Side-chain replacements in a minibinder against a PepSY domain-containing protein

The target was a PepSY domain-containing protein from Rhodospirillales.

Target sequence: MRHLSSLALGLATLLAAGSAFASDDLCTGTGPTKTEAEVRALYEGQGYKIRKFETDDGCYEIKGTDAAGKKVEVYINPWTGEAVKTKTYN

Starting binder sequence: SEEQIERFREFAAQAFAEFREAVESGGITVEQFLALFSEMVEEIRERAERLGISPEEFRAVLKEYNPVLLELVRFVEAREAQQ

Here is the predicted structure of the unmutated complex.
């Protein structure tokens, strides 16, 4: 008895893989993403004060203030760490 | 002024050197790293304000440290993951 037939039930594979490719996310990419800690360090290092960190539309989103003290919401590409959209509030 | 920019750069360099030493010598968590870094950035911001350094110039100076910063946070992340 050298081999055990695990129940390699490929039958449980869902067709979701094909439909998952139809994304309308704001941020997309391939490969490893930056971690939350890396992104926090990058933006805090530029003077942002981050009150909230979320994931939204495939992006990281920070809510807080920028270096000038303006209230902002910044959408960040998780793969590059670059801001793709910034909402500034008076 | 250019003189005040140079004084600011020197202050930032010293602050980052001390921060790096604290991170490398301590067994700190990612949470502690971010808290310590936030405190240091606030000190640097206060100095920038007193020297009249614009927010744009503050960001430009601090961006020079991004490679060191990423190296340090990855170091802390890797060390924490071993626990």

All structures were computed rather than measured, and every statement about binding is a prediction drawn from a modeled interface.

The first candidate carried F37→L in binder helix 2. Predicted binding worsened. F37 had rested against A41, E44 and G45 of the target helix, whereas the leucine variant could not be placed reliably. A branched aliphatic side chain may have suited this shallow surface less well than the flat ring, and the starting design remained the running best.

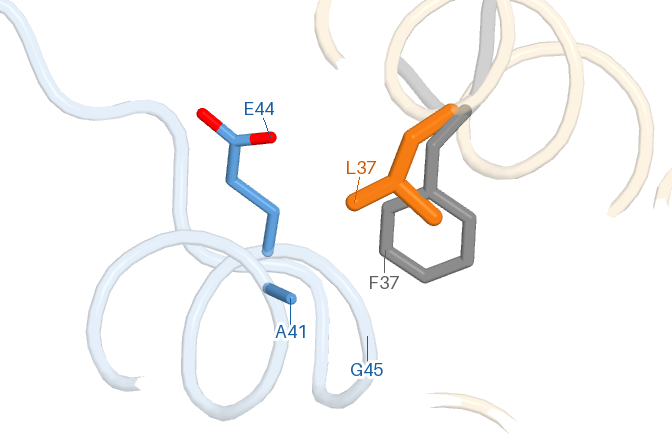
F37→L overlaid on the earlier pose near target A41, E44 and G45, with the old side chain gray, the new one orange and target residues blue. These views use one predicted model apiece and draw its polar contacts as dashes; the text counts only contacts that most of the models share.

As a variant of the running best, E42→G in helix 2 was predicted to be a weaker binder. The glutamate had formed a salt bridge with target loop residue K49. No dependable pose emerged with glycine, which removes that charge and also tends to destabilize helices; either effect could have contributed.

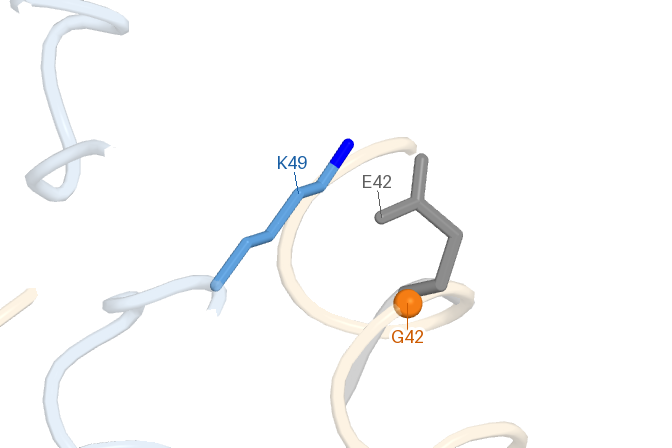
E42→G overlaid on the earlier pose beside target K49.

The computed affinity conferred by F58→H in helix 3 trailed that of the running best. F58 had lain against target G47, where the absence of a side chain lets a ring approach the backbone. The smaller, more polar histidine may have covered this loop poorly, although its placement was uncertain.

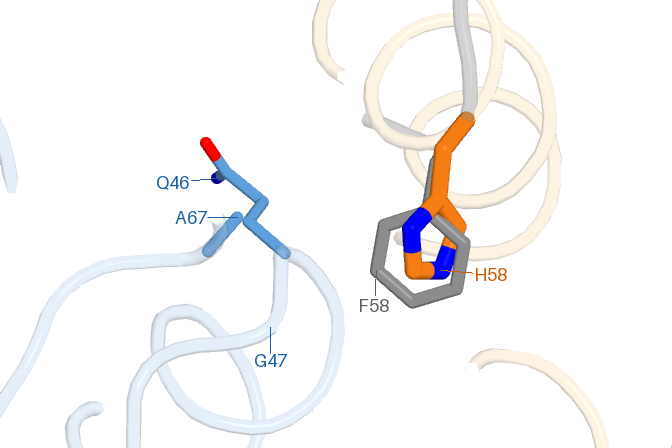
F58→H overlaid on the earlier pose near target Q46, G47 and A67.

With R45→Y in binder helix 2, predicted affinity decreased. The arginine had touched target G47 and hydrogen-bonded to the backbones of target G47 and A67. Tyrosine lacks the flexible reach and multiple donors of arginine, so it probably could not link the two loops, and no convincing complex was obtained.

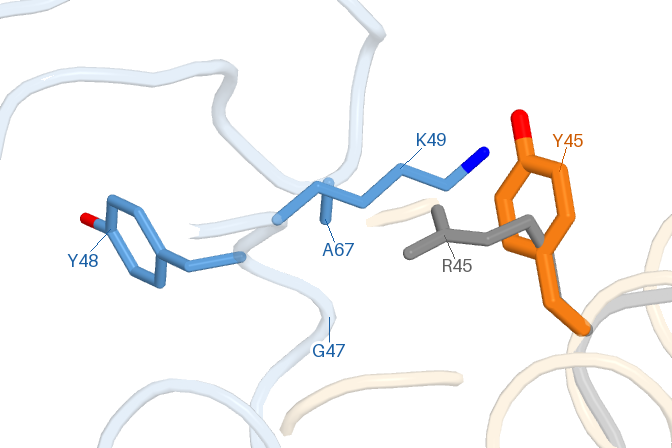
R45→Y overlaid on the earlier pose near target G47, Y48, K49 and A67.

The variant combining F37→M and V41→K in helix 2 engaged the target less strongly in the model. Binder F37 had covered target A41, E44 and G45, while binder V41 had only grazed target E44, G45 and G47. A long, charged lysine may have been hard to accommodate there, but the pose was unresolved and neither replacement could be singled out.

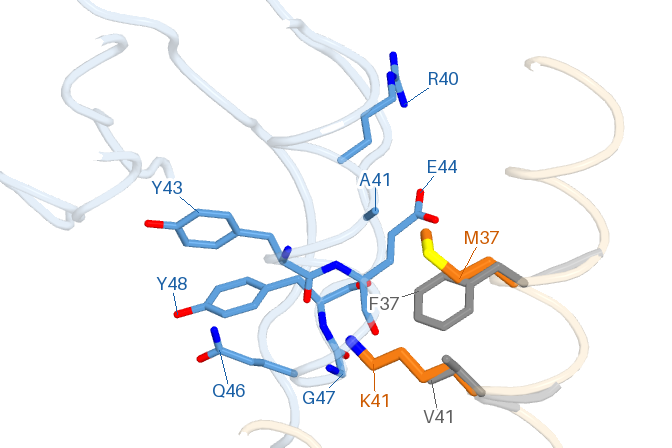
F37→M and V41→K overlaid on the earlier pose near target A41, E44, Q46 and G47.

Predicted binding with N66→D in helix 3 worsened. The asparagine had sat against target L42, and the variant had no well-defined position on the target. Because the two side chains are nearly the same size, the likely cost was a negative charge next to a hydrophobic residue.

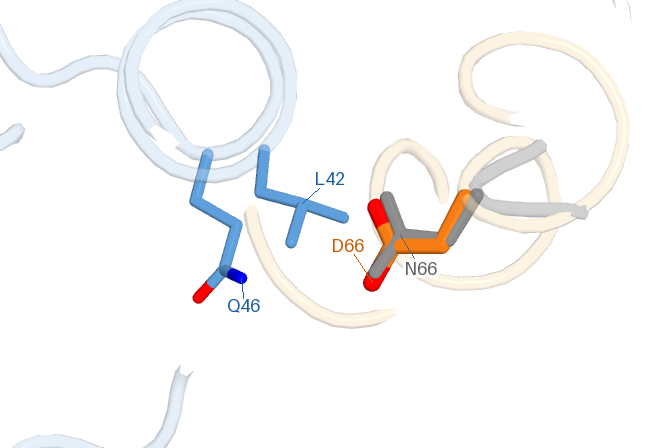
N66→D overlaid on the earlier pose near target L42 and Q46.

The candidate with L70→Y and R74→N, both in helix 3, was expected to be a weaker binder than the running best. L70 had packed against target E38 and L42. R74 had packed against and formed a salt bridge with target E38, despite lying near the like charge of target K34. The variant could not be docked with confidence, and either the bulkier ring or the missing charge might have been responsible.

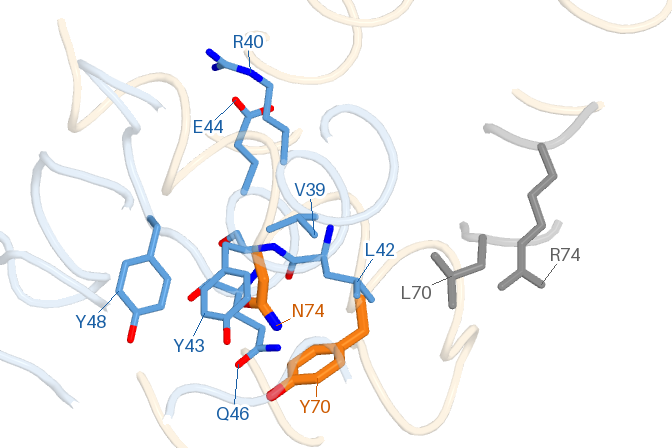
L70→Y and R74→N overlaid on the earlier pose near target V39, L42 and Y43.

The predicted affinity conferred by L34→M with E42→D, both in helix 2, roughly equaled that of the running best. Methionine kept the leucine's contacts with target R40 and A41 but not with target A37, and aspartate preserved the salt bridge to target K49. Retaining hydrophobicity at one site and charge at the other apparently sufficed. The pair was not carried forward.

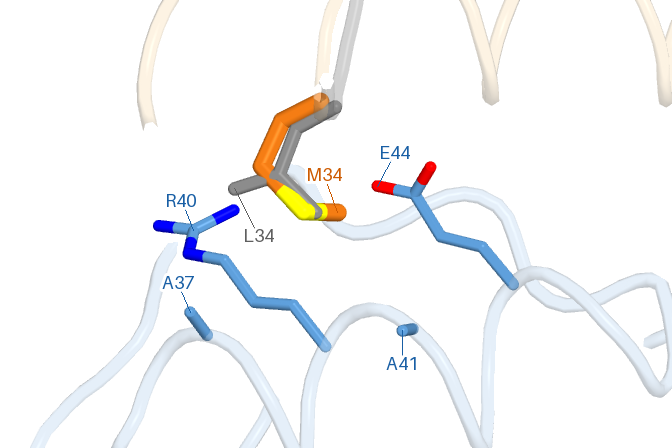
L34→M near target A37, R40, A41 and E44.

With R47→G in binder helix 2 and F58→M in helix 3, computed affinity decreased. Binder R47 had made no persistent contact with the target, whereas F58 had covered target G47. No reliable arrangement was found for the variant. Loss of the ring would be consistent with the histidine result, but the new glycine could also have loosened its helix.

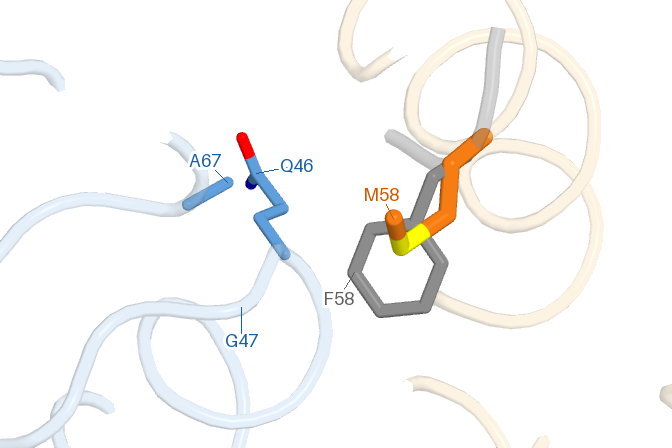
F58→M overlaid on the earlier pose near target Q46, G47 and A67.

The variant with S38→R in helix 2 and R59→Q in helix 3 was predicted to engage the target more strongly than the running best did. The serine had scarcely reached target E44, whereas arginine packed against it and formed a salt bridge, albeit close to the positive target R40. Glutamine kept the former arginine's packing on target Q46, added a hydrogen bond to its backbone and also touched target A67. Either replacement could have supplied the gain, and the pair became part of the running best.

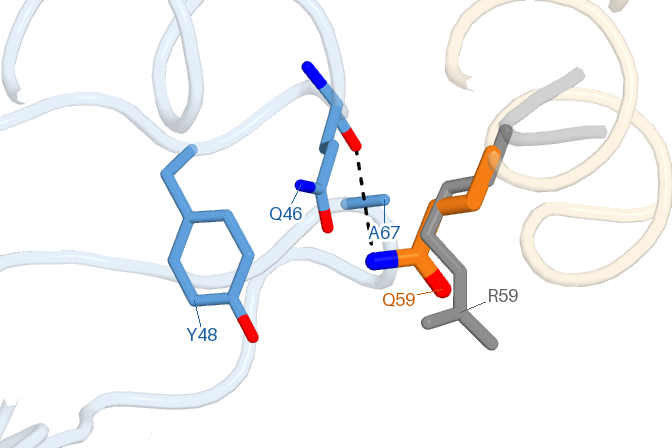
R59→Q near target Q46, Y48 and A67.

Modeled binding with V73→I in helix 3 improved. Isoleucine contacted the same target residues as valine, A37 and E38, and its extra carbon may have filled the space beside the small alanine more completely. Elsewhere, binder E77 gained packing against target E38, while binder R45 lost its packing against target G47. The replacement was retained.

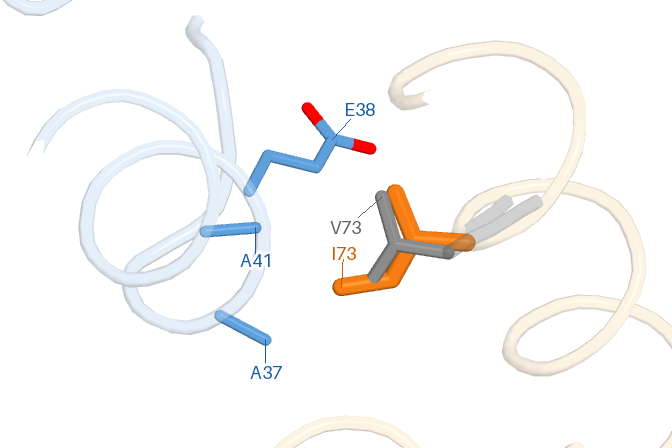
V73→I near target A37, E38 and A41.

As a variant of the new running best, L34→V in helix 2 with E77→N in helix 3 was predicted to be a much weaker binder. L34 had spanned target A37, R40 and A41, and E77 had hydrogen-bonded to target T35 while touching both it and target E38. Both replacements shortened side chains at the same end of the interface and may have left them out of reach, but no trustworthy pose was available to separate their effects.

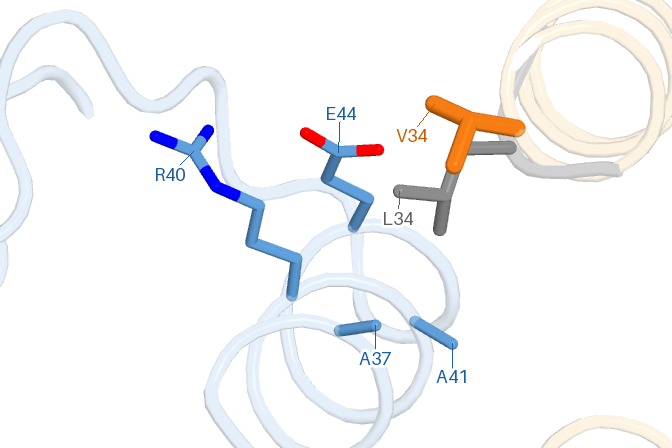
L34→V overlaid on the earlier pose near target A37, R40, A41 and E44.

The expected affinity conferred by N66→S in helix 3 fell far below that of the running best. Serine only brushed target L42, against which asparagine had packed, and binder R74 and E77 both lost their packing on target E38. Together with the aspartate result, this suggested that the position needed both sufficient size and a neutral side chain.

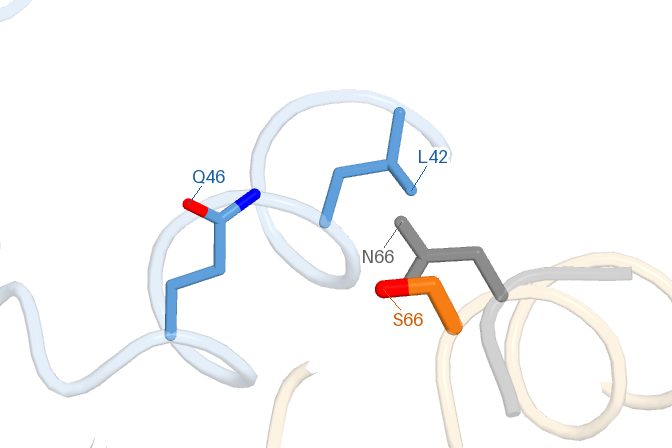
N66→S near target L42 and Q46.

With L70→T in binder helix 3, predicted affinity decreased sharply. Threonine formed a hydrogen bond to target E38 but gave up the leucine's packing against target E38 and L42. Binder R74 and E77 again ceased to pack on that glutamate. The new polar contact apparently could not compensate for the lost hydrophobic coverage.

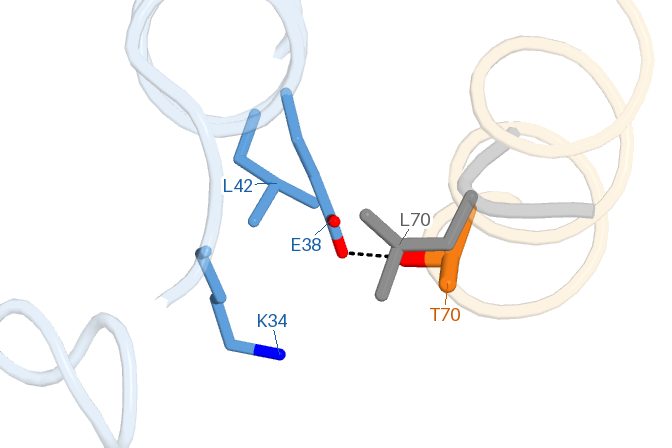
L70→T near target K34, E38 and L42.

The L69→E variant, altered in helix 3, engaged the target far less strongly in the prediction. L69 had touched target A41, and the glutamate variant could not be positioned with any certainty. An alanine offers no partner for a carboxylate, so burying the charge was probably costly, and the binder's own helix packing may also have suffered.

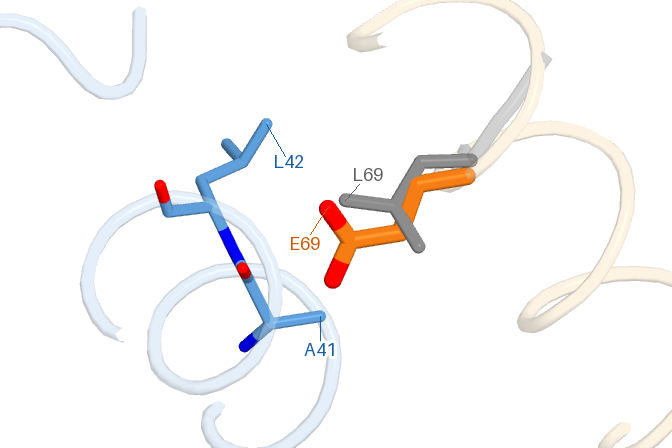
L69→E overlaid on the earlier pose near target A41 and L42.

Predicted binding with F37→N in helix 2 improved greatly. In the running best, the ring had packed against target A41 and G45; asparagine instead hydrogen-bonded to the backbone of target A41. Binder R45 gained a hydrogen bond to the backbone of target A67, and F58 gained packing on target G47 and A67. Meanwhile, binder Q59 lost its packing and backbone hydrogen bond at target Q46, and L69 lost contact with target A41. The small amide may have let the binder reseat while making a bond unavailable to leucine or methionine. The replacement was kept.

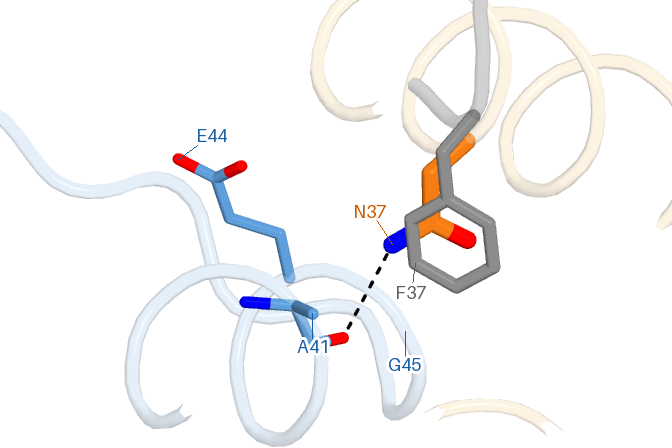
F37→N near target A41, E44 and G45.

This last candidate was the best overall, combining F37→N, S38→R, R59→Q and V73→I. It had a confidently modeled interface and was predicted to bind far better than the starting design.

Final binder sequence: SEEQIERFREFAAQAFAEFREAVESGGITVEQFLALNREMVEEIRERAERLGISPEEFQAVLKEYNPVLLELIRFVEAREAQQ

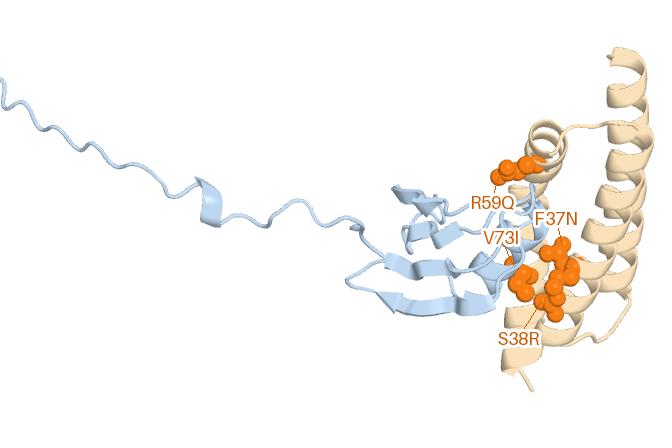
The final complex, with the target pale blue, the binder pale orange and side chains that differ from the start shown as orange spheres.

Overall, the predictions favored a binder that covered the target helix from A37 to Q46 with fitted, mostly nonpolar side chains. These included leucine at binder position 70 and isoleucine at 73, both beside target E38, and leucine or possibly methionine at 34, against target R40 and A41. Neutral asparagine was preferred at binder 66, against target L42, and at binder 37, where it bonded to the backbone of target A41. Over the target loops at G47 and A67, the models favored phenylalanine at binder 58 and a backbone-binding arginine at binder 45.

The favored design also paired charges, with an acid at binder 42 for target K49 and arginines at binder 38 and 74 for target E44 and E38, respectively. Binder Q59 and E77 hydrogen-bonded to target Q46 and T35. The evidence at binder 34, 38, 59, 74 and 77 came only from paired replacements and was therefore less certain. The predictions argued against negative charge at binder 66 or 69, smaller side chains at 66 or 70, leucine at 37, glycine at 42, tyrosine at 45 and histidine at 58.